# A nanobody against an Acb2/Tad1 hairpin domain-containing protein

The target is an Acb2/Tad1 hairpin domain-containing protein.

Target sequence: MAHVYEGKPDARQLDTPAPTSRFRPRYRALTDEEKALHDTLKGKAEELEKLFEQVKDGRYKSLAFTSLEQSIMWIVKELTS

Starting nanobody, numbered sequentially along the chain: QVQLVESGGGSVQAGGSLRLSCAASGQTLKPYTVGWFRQAPGKEREGVAALPGYTGSTYYADSVKGRFTVSLDNAKNTVYLQMNSLKPEDTALYYCAARRGFLFYLFDEKKYDYWGQGTQVTVSA

Folding the sequences together gives this model.
């Protein structure tokens, strides 16, 4: 199944903060293995986000969330490129 | 748990600017991602901009990149959408919405739990 979008993206298919939209997903279809890895990455990243949220508020927590956001953006960009 | 009220809509000529506000009460917006959505008559509601409170990053639909800017004022617990170089196709009812999480599906309205009532923006040619 391809991640390529025709025309206006389906809102249910928009799933990343920015990097995947830079080059429009329709440049290539993902393999089944890549799709499975993408789904696993999403699940694990969301679990990690929930764990971070349990930590007390402070500037280090904010930095951790920013690092997670950046990390996920780059690894998804690489996976889907 | 968080209540959202939009304001700042109105009518402008093409090329004009408007600033929408989304004032939140009940909880701070810090743990939320605030999204701006819009719905033109006869069309599906679409995401326009998103801002995770934890990171302050900003995300935009391609149709508005370079023209719209979303920002958060933590002290006022208010998110703004500055809309510049407005076009007739920007005419729509604009909503702010809030959700938890920010890593995926920022423009999927089904992920948003709290919604304002909307504010009308009309851009004449």
């Amino acid at each position: 199944m391809a991640h390529v979008y025709e025309g206006k993206p389906d809102a249910r298919q928009l799933d990343t903060p920015a990097p995947t939209s830079r080059f429009r997903p329709r440049y290539r279809a993902l393999t089944d293995e890549e799709k499975a890895l993408h789904d696993t990455l999403k699940g694990k990243a969301e679990e990690l986000e929930k764990l971070f949220e349990q930590v007390k508020d402070g500037r280090y927590k904010s930095l951790a969330f920013t690092s997670l956001e950046q990390s996920i953006m780059w690894i998804v960009k690489e996976l889907t490129s | 748990q968080v209540q959202l009220v939009e304001s700042g809509g109105g009518s402008v000529q093409a090329g004009g600017s408007l600033r929408l506000s989304c004032a939140a009460s009940g909880q701070t917006l810090k743990p939320y991602t605030v999204g701006w959505f819009r719905q033109a008559p006869g069309k599906e509601r679409e995401g326009v901009a998103a801002l995770p409170g934890y990171t302050g990053s900003t995300y935009y639909a391609d149709s508005v990149k370079g023209r719209f800017t979303v920002s958060l004022d933590n002290a006022k617990n208010t998110v703004y959408l500055q809309m510049n170089s407005l076009k007739p196709e920007d005419t729509a009812l604009y909503y702010c919405a809030a959700r938890r999480g920010f890593l995926f599906y920022l423009f999927d309205e089904k992920k948003y739990d709290y919604w304002g009532q909307g504010t009308q923006v009309t851009v004449s040619a």

All structures and mutation effects here are inferred from computed predictions rather than measured.

## The CDR3 and CDR2 loops

The first variant puts aspartate in place of Tyr105 in the binder's CDR3, and the modelled interface improves. The tyrosine only grazes target Leu14 and Lys42, whereas aspartate forms a salt bridge with Lys42, which probably outweighs its proximity to the negative target Glu46. The binder also shifts, so that its Lys30 hydrogen-bonds to target Ser62 and its Tyr54 rests against target Lys61. Asp105 is carried forward.

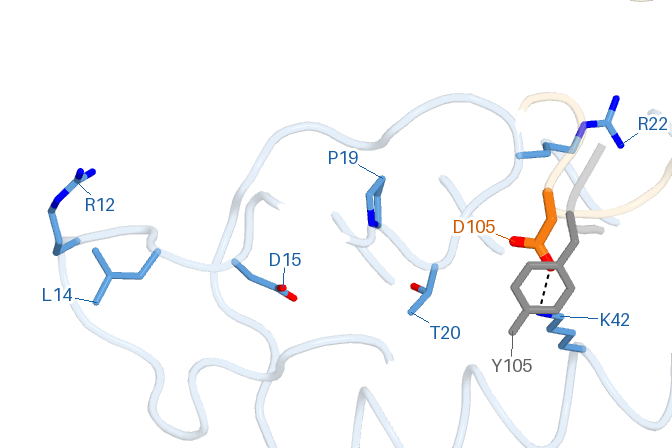
Aspartate (orange) in place of Tyr105 (gray), with target residues including Leu14 and Lys42 in blue. These views use one predicted model apiece and draw its polar contacts as dashes; the discussion ignores those that don't recur across predictions.

With arginine in place of Pro52 in CDR2, the modelled interface deteriorates. Proline hardly meets target Glu69, while arginine makes salt bridges with target Glu49 and Glu69 and lies against Phe65. However, binder Phe102 loses its packing against Glu49 and Phe65, and binder Lys30 loses its hydrogen bond. The arginine may be displacing a useful neighbour, and Pro52 stays.

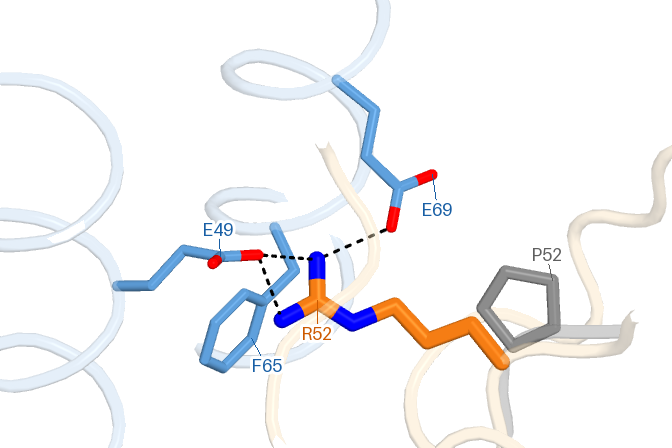
Arginine in place of Pro52, with target Glu49, Phe65 and Glu69.

Asparagine in place of Leu103 in CDR3 makes the modelled interface deteriorate sharply. Leucine nestles among target Ala45, Glu49, Leu68, Glu69 and Ile72; with asparagine, the binder cannot be placed reliably. A polar amide probably suits this patch of nonpolar side chains and glutamate stems poorly.

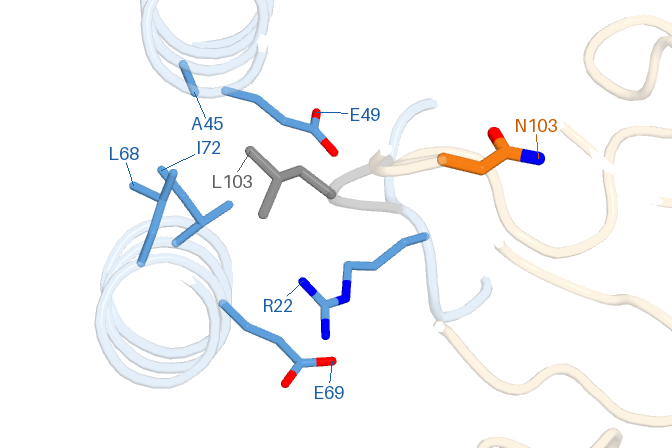
Asparagine in place of Leu103, overlaid on the earlier pose, with target Ala45, Leu68 and Ile72.

Isoleucine in place of Lys110, further along CDR3, leaves the modelled interface essentially unchanged and is not kept. Neither side chain contacts the target consistently. The binder shifts and its Lys30 lets go of target Ser62, suggesting that this hydrogen bond matters little.

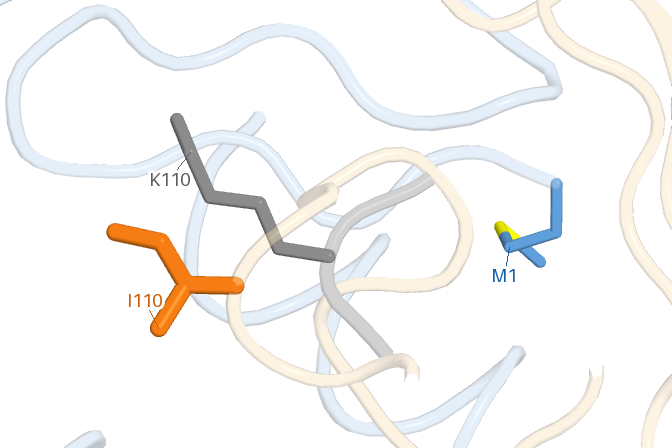
Isoleucine in place of Lys110, with target Met1.

The next variant combines isoleucine in place of Tyr54 in CDR2 with phenylalanine in place of Asp105. The modelled interface deteriorates greatly. In the best design so far, Tyr54 lies against target Glu53, Lys61 and Phe65, and Asp105 pairs with target Lys42. The variant has no dependable pose, and either mutation or both could be responsible.

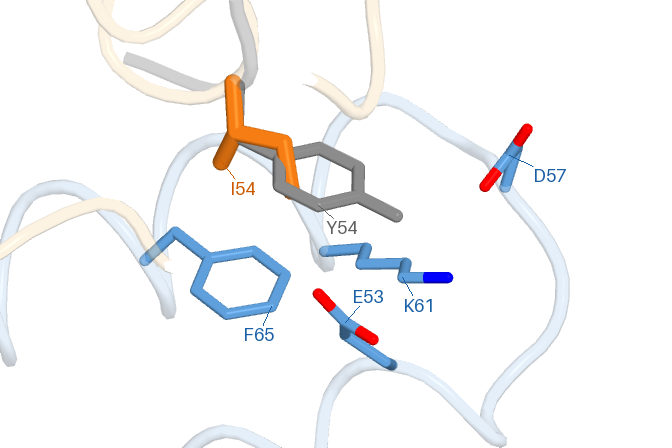
Isoleucine in place of Tyr54, overlaid on the earlier pose, with target Glu53, Lys61 and Phe65.

## CDR3 residues 101 to 103

With alanine in place of Leu103, the modelled interface deteriorates severely. The prediction no longer settles on a binding arrangement. Alanine is nonpolar, but its methyl group is presumably too short to fill the space leucine occupies between target Ala45, Leu68 and Ile72.

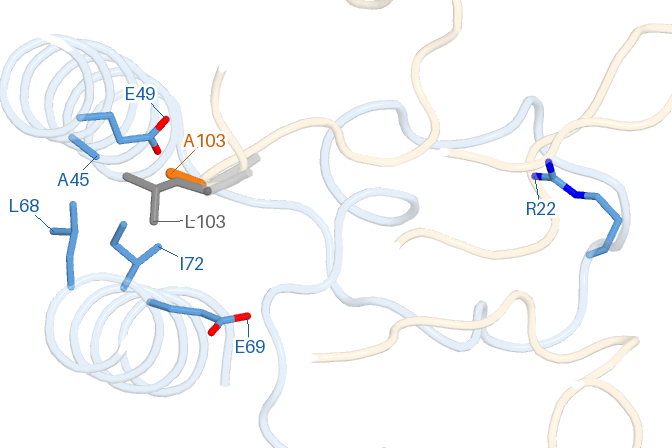
Alanine in place of Leu103, with target Ala45, Leu68 and Ile72.

Methionine in place of Phe102 improves the modelled interface. Both residues hydrogen-bond through the backbone to target Glu49 and lie against target Phe65 and Glu69. Packing against Glu49 disappears, as does the hydrogen bond from binder Lys30. The contacts do not explain the gain, though a flexible chain may fit more easily than a ring. Met102 joins the best design so far.

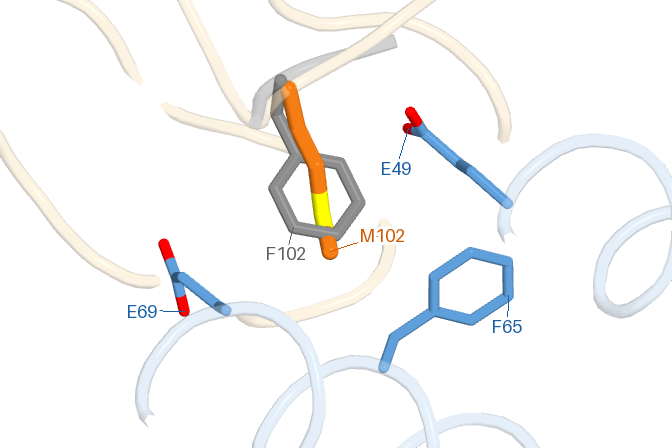
Methionine in place of Phe102, with target Glu49, Phe65 and Glu69.

Given alanine in place of Gly101, the modelled interface deteriorates. The pose shifts, but both residues merely brush target Glu49, so the contacts offer no explanation. Glycine may allow a loop shape that alanine resists.

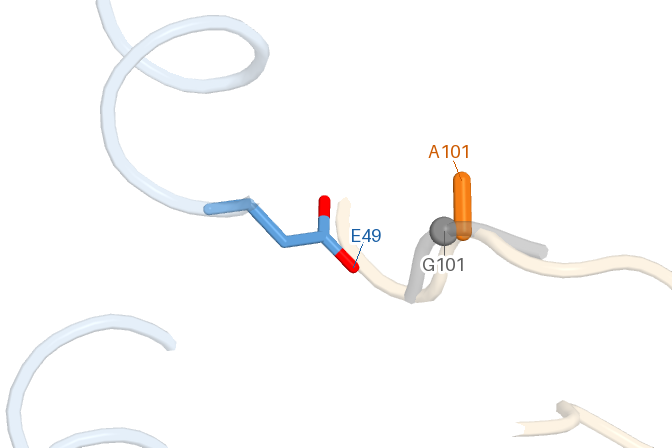
Alanine in place of Gly101, with the earlier binder overlaid on the new pose beside target Glu49.

## CDR2 and the flanks of the CDR3 contact patch

Arginine in place of Tyr54, together with arginine in place of Leu106 in CDR3, improves the modelled interface. Arg54 keeps the tyrosine's contact with target Phe65 and forms salt bridges with target Glu53 and Asp57, despite the positive Lys61 nearby. Arg106 grazes target Glu6, whereas leucine has no lasting contact. Binder Arg100 loses its own bridge to Glu53. The new charge pairs are a plausible cause, but neither mutation is tested alone. Both are carried forward.

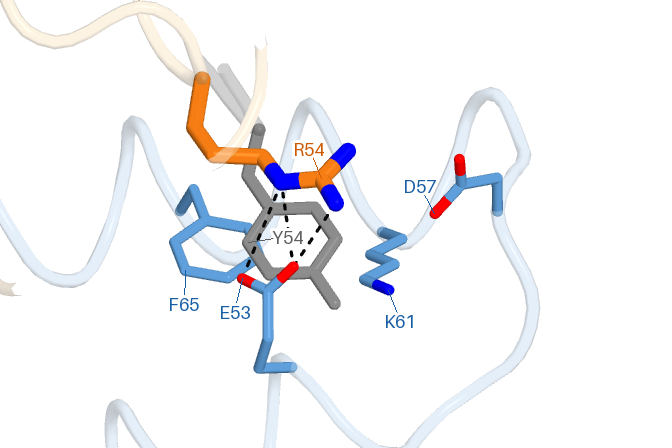
Arginine in place of Tyr54, with target Glu53, Asp57, Lys61 and Phe65.

With threonine in place of Ser57 in CDR2, the modelled interface holds steady. Both residues carry a hydroxyl and hydrogen-bond to target Glu69. Threonine's added packing there brings no evident benefit, and serine stays.

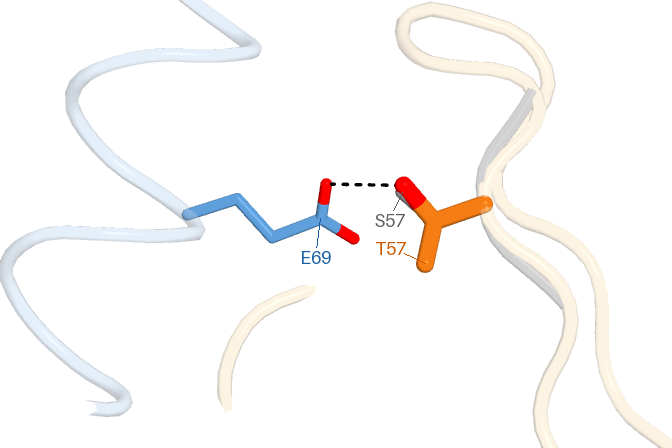
Threonine in place of Ser57, with the earlier binder overlaid on the new pose beside target Glu69.

Pairing asparagine in place of Gly101 with serine in place of Arg106 makes the modelled interface deteriorate sharply. Asn101 only skims target Glu46 and Glu49, Ser106 gives up the faint contact with target Glu6, and binder Phe104 comes away from Glu46. A need for glycine would fit both variants at position 101, although losing the arginine may also contribute.

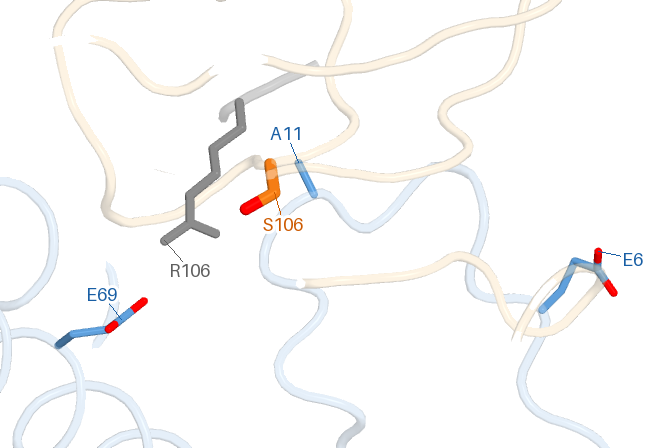
Serine in place of Arg106, with target Glu6, Ala11 and Glu69.

Lysine in place of Thr55 in CDR2 brings a large deterioration of the modelled interface. Threonine sits against target Phe65 and Glu69 and hydrogen-bonds to the latter, while the lysine variant finds no reliable pose. Although its charge complements glutamate, lysine is probably too long for this spot.

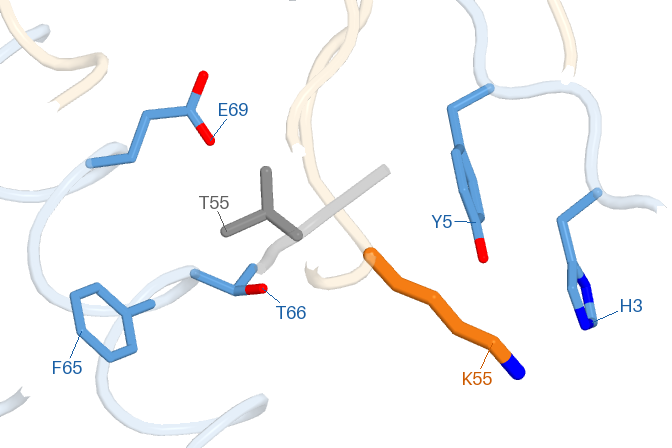
Lysine in place of Thr55, with target Phe65, Thr66 and Glu69.

With aspartate in place of binder Ser57, the modelled interface deteriorates. Aspartate still touches target Glu69, but serine's hydrogen bond is gone and two negative charges now sit together. Since threonine is tolerated, this position seems to need a hydrogen-bond donor.

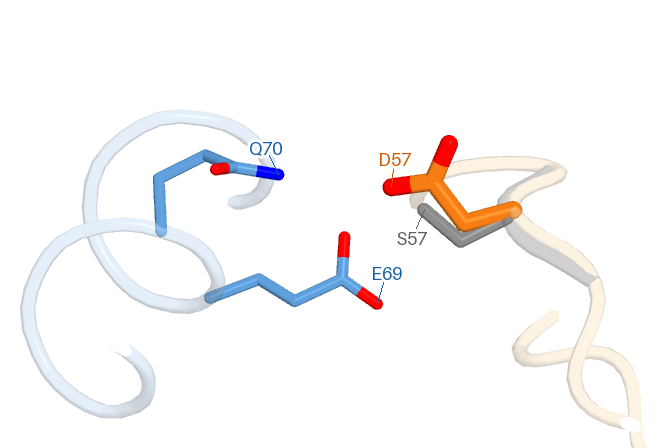
Aspartate in place of Ser57, with the earlier binder overlaid on the new pose beside target Glu69 and Gln70.

## CDR3 residues 103 and 107

Tyrosine in place of Leu103 causes the modelled interface to deteriorate greatly. It leaves leucine's pocket and only brushes target Glu46, probably because it is too large and polar to fit. In the shifted pose, binder Met102 reaches target Glu49 and Leu68, and binder Arg106 pairs with target Glu69. Meanwhile, binder Arg54 and Phe104 lose target Asp57 and Glu46, respectively.

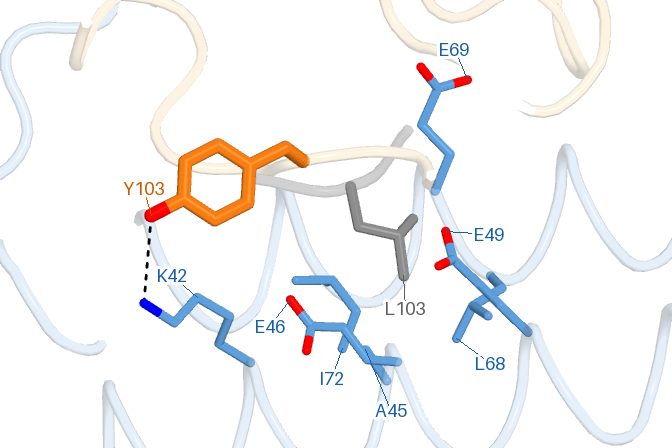
Tyrosine in place of Leu103, with target Ala45, Glu46, Leu68 and Ile72.

With phenylalanine in place of Leu103, the modelled interface deteriorates, though less steeply. The ring touches the same target residues as leucine. Binder Met102 gains packing against target Glu49, but binder Phe104 loses target Glu46. The pocket appears to admit a nonpolar ring while preferring leucine's branched shape.

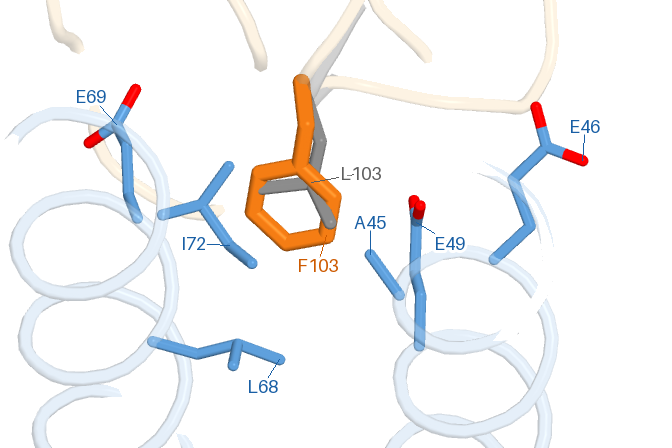
Phenylalanine in place of Leu103, with target Ala45, Glu49, Leu68 and Ile72.

Asparagine in place of Leu103 returns, now alongside Arg54, Met102 and Arg106, and the modelled interface again deteriorates severely. Unlike leucine, asparagine holds no steady contact, and binder Arg54 loses target Asp57. Binder Met102 moves against target Glu49 and Leu68, and binder Arg99 pairs with target Glu46, but these gains apparently cannot replace leucine's packing.

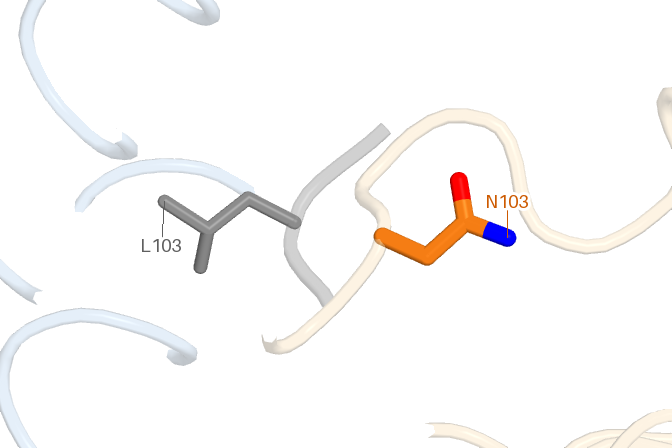
Asparagine in place of Leu103, with the earlier binder overlaid on the new pose and no target residue near enough to draw.

Tyrosine in place of Phe107 makes no appreciable difference to the modelled interface and is not kept. Although the pose shifts, neither ring engages the target consistently, so the added hydroxyl probably has little to act on.

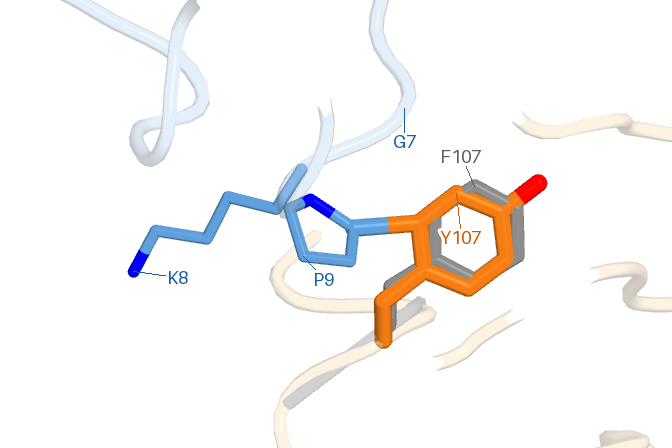
Tyrosine in place of Phe107, with the earlier binder overlaid on the new pose beside target Gly7, Lys8 and Pro9.

## The whole interface

The best design overall carries Arg54, Met102, Asp105 and Arg106. Its modelled interface is confidently predicted and greatly improved over the start.

Final sequence: QVQLVESGGGSVQAGGSLRLSCAASGQTLKPYTVGWFRQAPGKEREGVAALPGRTGSTYYADSVKGRFTVSLDNAKNTVYLQMNSLKPEDTALYYCAARRGMLFDRFDEKKYDYWGQGTQVTVSA

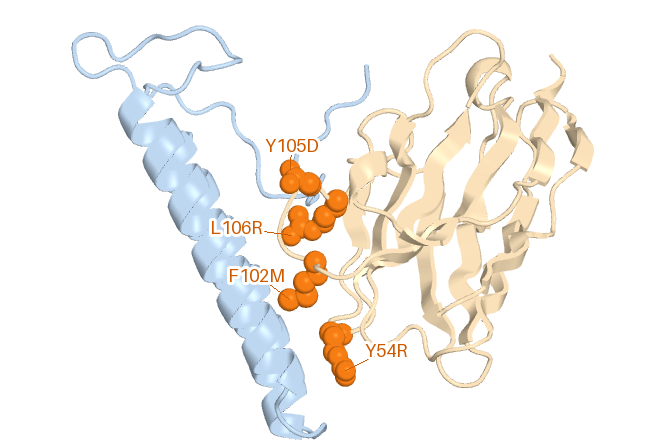
The final complex, with the target pale blue, the binder pale orange and the side chains that differ from the start as orange spheres.

The predictions favor a nonpolar CDR3 core against the target's helices. Binder Leu103 fits among target Ala45, Leu68 and Ile72 better than any replacement tried. Beside it, methionine is preferred to phenylalanine at 102, Phe104 covers target Lys42, Glu46 and Ile72, and position 101 is best left as glycine.

Around this core, they favor matched polar partners. Binder Thr55, Ser57 and Tyr59 offer hydrogen bonds to target Glu69, and binder Asp105 pairs with target Lys42. Binder Arg54, favored in combination with Arg106, meets target Glu53 and Asp57.

The predictions disfavor small, polar or aromatic residues at binder position 103 and a negative charge at 57. They also disfavor long basic side chains at 52 and 55, even with the target's glutamates close by.